# Design review: a minibinder for a bacterial Gcp-like domain-containing protein

Target, a bacterial Gcp-like domain-containing protein: MDLFLSAQDIQCITFGLVKDQTLFCEKTFDVPPENYLASLHTFLLEQSLSVSDIKRVFVVNGPGSFTASRVSVVIANTIAFTQQIGMVSIENPDRRPMRELMETVLQSKEQTFVVPAYDRPPNIT

Starting minibinder: PNTEERVWRILDLMVQIVLKYDERGGDDPEDIIEAFKIILEKQREGGPRNLSDLERAARILLDELD

Backbone model:
Amino acid sequence: MDLFLSAQDIQCITFGLVKDQTLFCEKTFDVPPENYLASLHTFLLEQSLSVSDIKRVFVVNGPGSFTASRVSVVIANTIAFTQQIGMVSIENPDRRPMRELMETVLQSKEQTFVVPAYDRPPNIT
Amino acid sequence: PNTEERVWRILDLMVQIVLKYDERGGDDPEDIIEAFKIILEKQREGGPRNLSDLERAARILLDELD
């Protein structure tokens, strides 16, 4: 089971589950960054999953709110380290829904550490 | 057995570290990312599974940010 995290604004976070290359469960929690982790716990409980059931993490690393990006990235890095699994980060400047990001993350190389993408004067369009 | 509970405690500590760092007005987000890199690299040197050491390191860092 792959876990997908997407939070670019301080207003909400979206979690998804990917199995056999298919995004089959997606839920958005309308919470600020200090509640992202509690929302993840709720999301996994609703699916009867533990953190050890996660075999890969996909994370939107920005651009957006610095706090949203840092908290979502630190959650991804910590899960990946404690579970010894890989990650894929993806930038989402156009704020596309998670379903539209699936092809890109499935074709991307896994990383062992991800960093936030910050919205500085852009060199990406 | 309590590995999952420890993982959730570590997650909570790491999130709290980021939140405290942001409250202190850190304009350089590379500093907090570099600190996570250093913590994670130390855990790799101590073997593949040092969750108790990671939890301790995270608690120390969070206390220093208070």

All structures and effects described here are computed predictions, and none has been checked by experiment.

Trial 1. L11D/D22P/P29I/R49V made predicted binding far weaker, and the variant had no reliable modelled pose. Binder L11 had sat among target L37, I75, T78 and I79, a largely nonpolar site where an aspartate would be costly to bury. Binder D22 had made a hydrogen bond to target T67 and a salt bridge with R70, neither of which a proline side chain can supply. The replaced loop residues, P29 and R49, had touched target Y118 and Q84, respectively. The first two mutations are plausible causes, but neither was isolated.

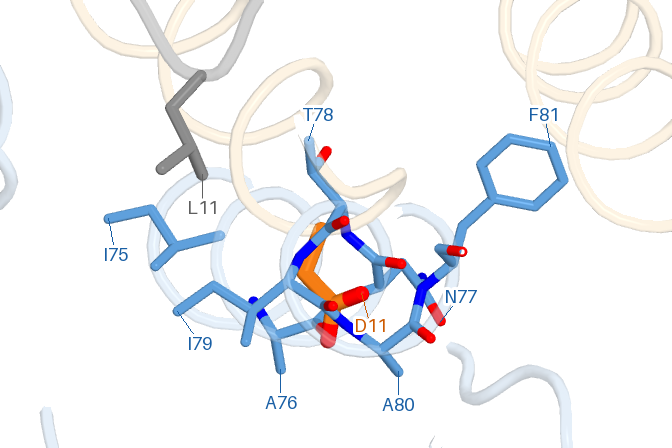
L11D, with the variant laid onto the earlier design's pose near target I75, T78 and I79; in close-ups, the old side chain is gray, the new one orange and target residues blue. In every panel, a dashed line is a polar contact in that particular model; a bond that most other predictions lack is treated as absent in the text.

Trial 2. L11I/K37R left predicted affinity about the same. Isoleucine kept the contacts with target L37, I75 and T78 but no longer reached I79, while arginine lay against target F113 as lysine had. Both mutations preserved the local chemistry, which probably explains the tolerance. The starting design remained the running best.

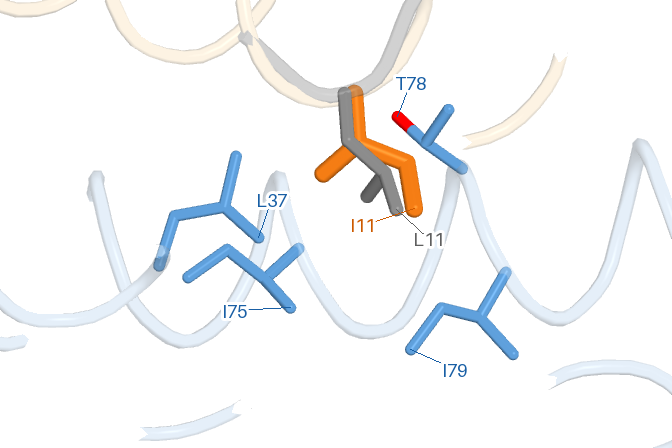
L11I beside target L37, I75, T78 and I79.

Trial 3. With I32V/K37R, predicted binding was again essentially unchanged. Binder I32 had only grazed target R70, so the shorter valine had little to lose when it fell out of contact. Binder R37 again met target F113. Neither mutation was kept.

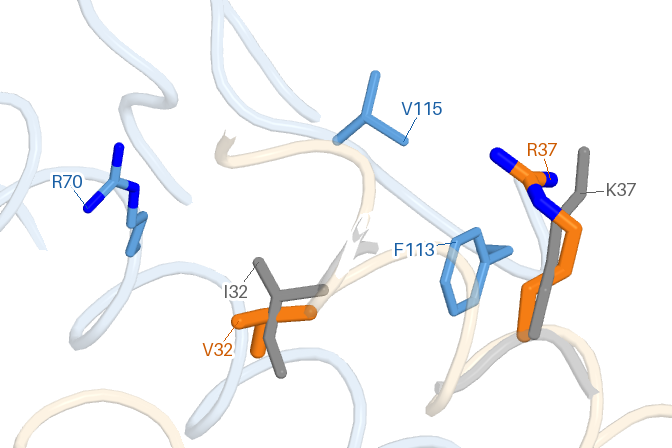
K37R and I32V with target R70, F113 and V115.

Trial 4. P1S/K37R increased predicted affinity and became the running best. Neither proline nor serine at the binder's N terminus made a lasting target contact, and R37 simply took over the contact with target F113. Since K37R had also appeared in two neutral trials, P1S may have mattered, but the contacts at these sites do not explain the gain.

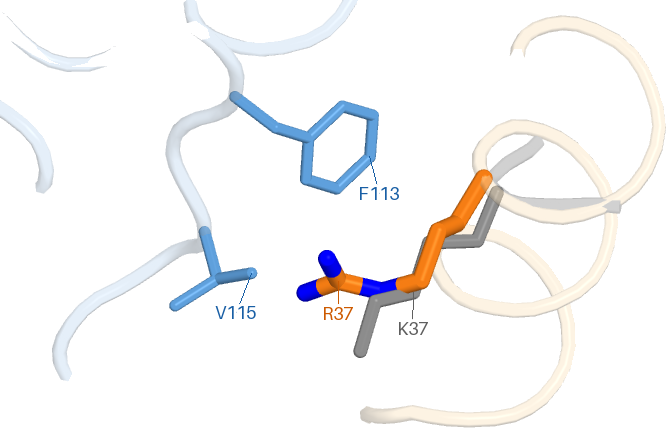
K37R next to target F113 and V115.

Trial 5. L11I/L40F/Q43M/R49I was expected to be a stronger binder than the running best, and all four mutations were carried forward. Binder F40 retained leucine's contacts with target F81 and F113 and also reached N77 and T78. M43 replaced a polar side chain against target F81. I49 stayed on target F81 and Q84, giving up arginine's hydrogen bond to the F81 backbone, and I11 behaved as in trial 2. More nonpolar surface around target F81 is a likely source of the gain, though no single mutation can be credited.

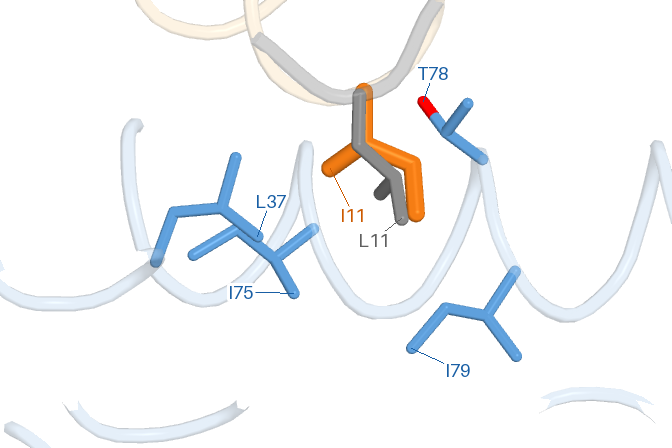
L11I among target L37, I75, T78 and I79.

Trial 6. For I32E/L54Y, the predicted effect was negative, and the pair was dropped. Binder E32 came against target R70, and Y54 added target T82 to the F81 contact that leucine had made. The added contacts do not account for the decline. Both positions may help hold the binder's own helices together, a job that a charge or a bulkier ring could disturb.

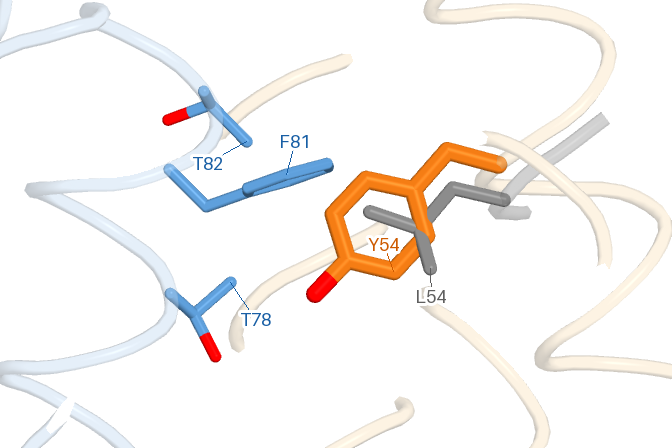
L54Y near target T78, F81 and T82.

Trial 7. V18K/F40L decreased predicted affinity sharply. Binder V18 had nestled against target R70, V71 and V74; lysine lost V71 and brought a positive charge close to that of R70. At binder position 40, leucine held only target F81, losing N77, T78 and F113. Charge repulsion and the loss of the broad aromatic contact probably both contributed.

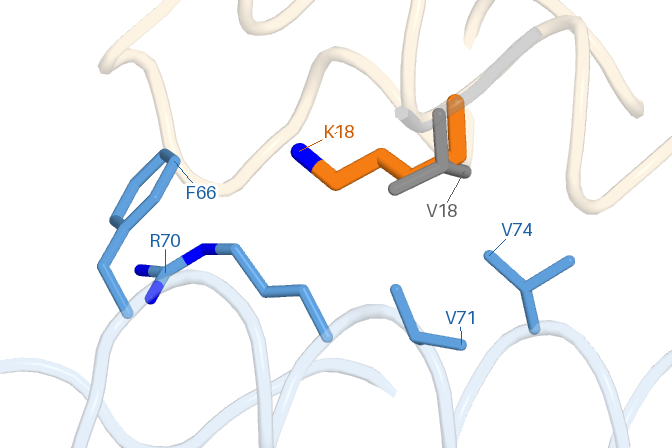
V18K with target F66, R70, V71 and V74.

Trial 8. E30D/I33M made no appreciable difference to predicted binding. Binder D30 brushed target Y118, whereas glutamate had made no steady contact. M33 kept target R70 and P116 but lost isoleucine's contacts with V74, F113 and V115. New contacts elsewhere, binder M14 with target T78 and binder P29 with target P122, may have compensated. The running best stood.

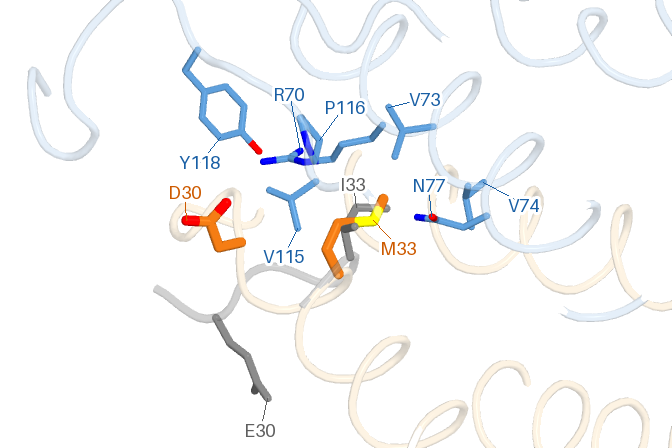
I33M and E30D with target R70, V74, V115, P116 and Y118.

Trial 9. Predicted affinity held roughly level with W8F/G26P, which was not adopted. The smaller ring at binder position 8 kept target L37 and H41 and exchanged L40 and L44 for V51, suggesting that this nonpolar patch can accommodate another aromatic residue. Proline at binder position 26 gave up only marginal contacts with target P122 and N123.

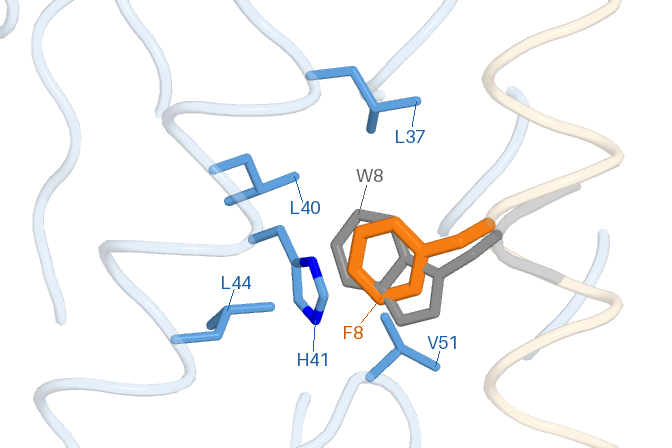
W8F beside target L37, L40, H41, L44 and V51.

Trial 10. D27S/R37F was expected to be a weaker binder and was set aside. Serine lost a faint contact with target N123, and phenylalanine touched target F113 just as arginine had. These contacts leave the decrease unexplained, but offering target F113 an aromatic partner at this position brought no visible benefit.

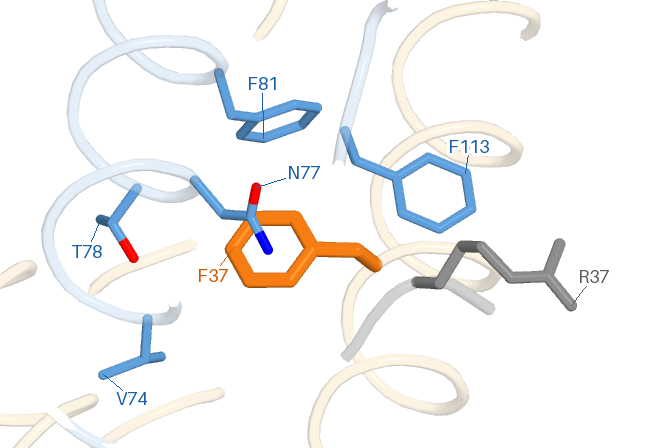
R37F near target T78, F81 and F113.

Trial 11. R24K/I33M had a neutral predicted effect and was not kept. Binder position 24 stayed clear of the target with either side chain. M33 repeated the pattern of trial 8, retaining only target R70 and P116, while binder M14 again gained target T78. Methionine thus appeared tolerable at position 33 despite its narrower footprint.

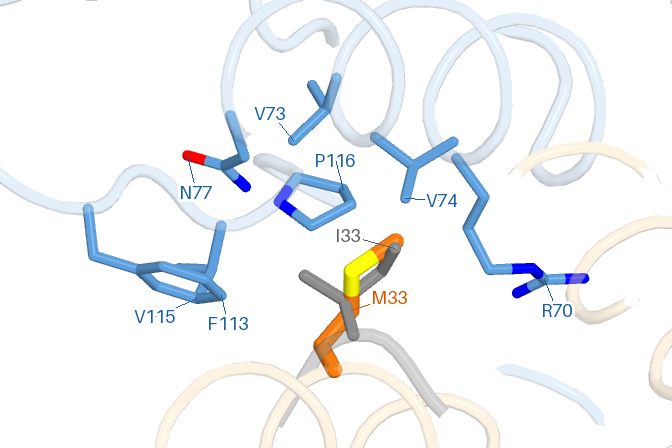
I33M with target R70, V74, F113, V115 and P116.

Trial 12. Predicted affinity was much lower for I11K/D12E/L19M/I49L. Binder K11 lost target I75 and lay against L37, T78 and I79, while E12 pressed closer to that same L37. M19 traded target V71 for P33 and T67 while keeping E34, and L49 added target T82. Binder E4 also lost its hold on target S50 and V51. As in trial 1, a charge in the nonpolar site around binder position 11 is the leading suspect, although other mutations accompanied it both times.

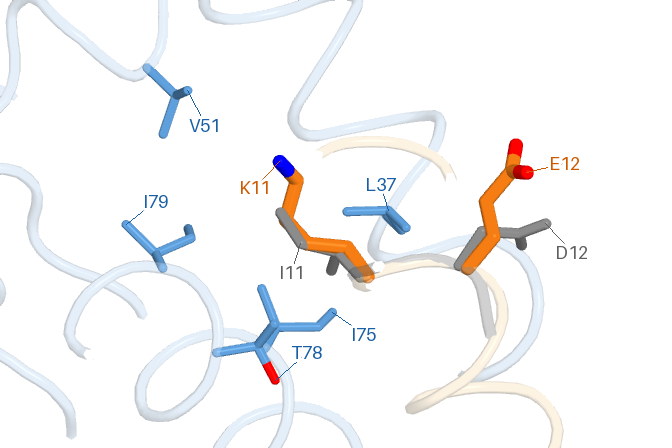
I11K and D12E near target L37, I75, T78 and I79.

Trial 13. E4D/L19R produced no clear shift in predicted affinity, so the running best was retained. The shorter D4 lost glutamate's hydrogen bond to the backbone of target V51 and only skimmed S50, V51 and S52. Binder R19 stayed against target E34, without a salt bridge, and lost V71. The hydrogen bond from binder D22 to target T67 also disappeared. Either these contacts contributed little, or placing a positive residue near E34 offset their loss.

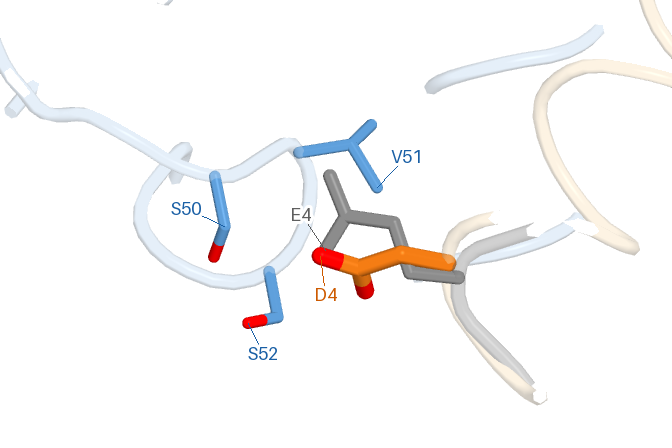
E4D beside target S50, V51 and S52.

Trial 14. V15I/D22N/R37K/L54P had a strongly negative predicted effect. Binder I15 added target L37 to its contacts with V71 and I75, and K37 stayed on target F113. N22 formed hydrogen bonds to target T67 and R70 but, being neutral, could not keep the salt bridge. P54 lost target F81 and put a proline into the binder's third helix. The missing charge pair and a disturbed helix are both reasonable explanations, and this trial could not separate them.

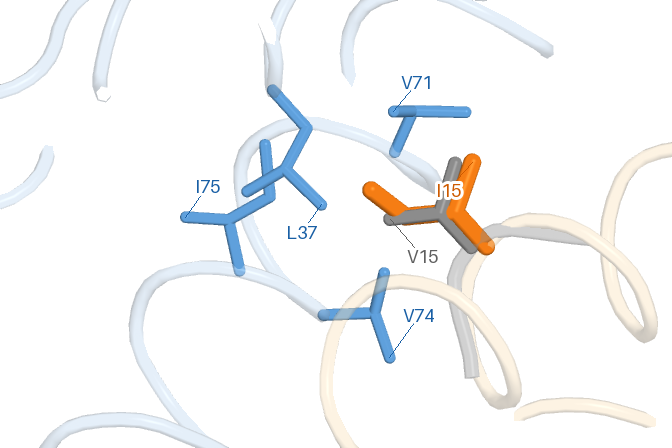
V15I among target L37, V71, V74 and I75.

Trial 15. Predicted binding was far weaker with E4D/W8Y/R37L/F40V. Binder V40 lost all of phenylalanine's target contacts, and binder L37 no longer reached target F113. Y8 touched target L37, H41 and V51, as F8 had in trial 9, and D4 kept only target S50. Because similar changes at positions 4 and 8 had been tolerated, the retreat of the binder's second helix from target F81 and F113 is the likelier cause.

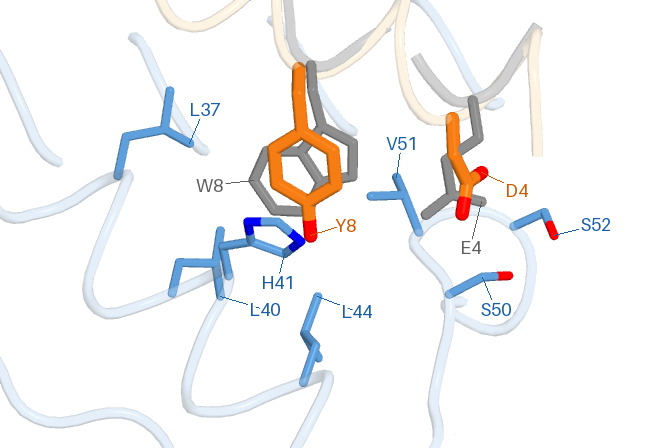
W8Y and E4D with target L37, L40, H41, L44, S50 and V51.

Trial 16. E4D/D27E left predicted affinity about where it was, and neither mutation was retained. Binder D4 again lost the hydrogen bond to the target V51 backbone and made only glancing contact with S50. E27 lost a marginal contact with target N123. Together with trial 13, this suggests that the hydrogen bond at position 4 was dispensable.

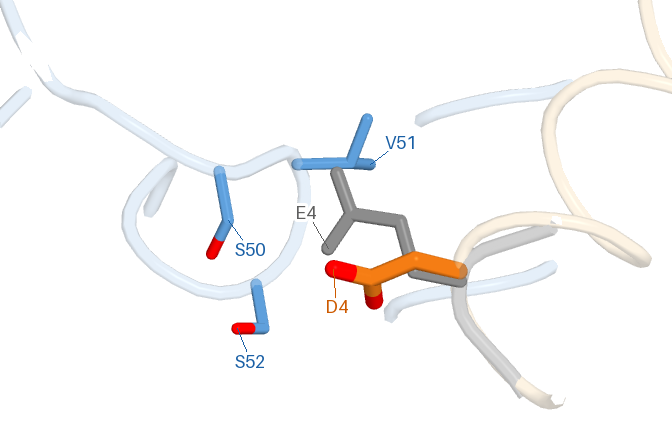
E4D next to target S50, V51 and S52.

The best design overall came from trial 5 and carried P1S/L11I/K37R/L40F/Q43M/R49I. Its predicted binding was far stronger than that of the starting design, and its interface was modelled with confidence.

Final minibinder: SNTEERVWRIIDLMVQIVLKYDERGGDDPEDIIEAFRIIFEKMREGGPINLSDLERAARILLDELD

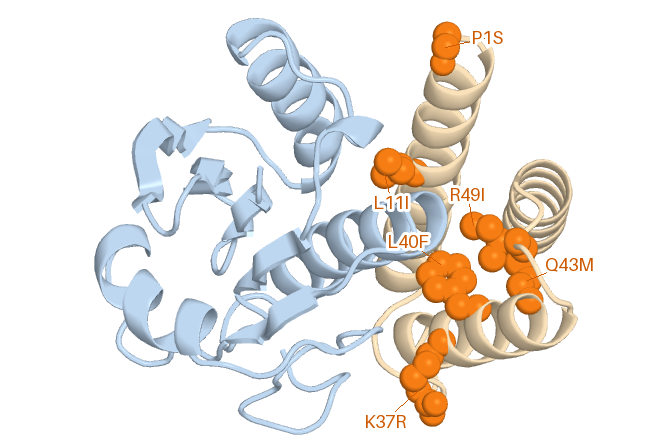
The whole final complex, with the target in pale blue, the binder in pale orange and side chains that differ from the start as orange spheres.

The predictions favored a mostly nonpolar binder face laid along the target helix that runs from T67 to T82. On the binder's first helix, this meant an aromatic residue at position 8 against target L37 and H41, leucine or isoleucine at 11 against target L37, I75 and T78, and valines at 15 and 18 around target V71. An aspartate at binder position 22 supplied the salt bridge to target R70, and both variants that removed it had far weaker predicted binding.

On the second helix, the predictions favored phenylalanine at 40, spanning target N77, T78, F81 and F113, with isoleucine or methionine at 33 and arginine or lysine at 37. Binder M43, I49 and L54 completed the nonpolar cover around target F81. Binder positions 4, 19, 24, 26 and 30 tolerated the substitutions seen in the neutral trials.

The changes to avoid, judging by the predictions, were a charge at binder position 11, a positive residue at 18 beside target R70, loss of the acid at 22, a smaller side chain at 40, and proline or tyrosine at 54. Each came with other mutations, so its individual cost remains an inference.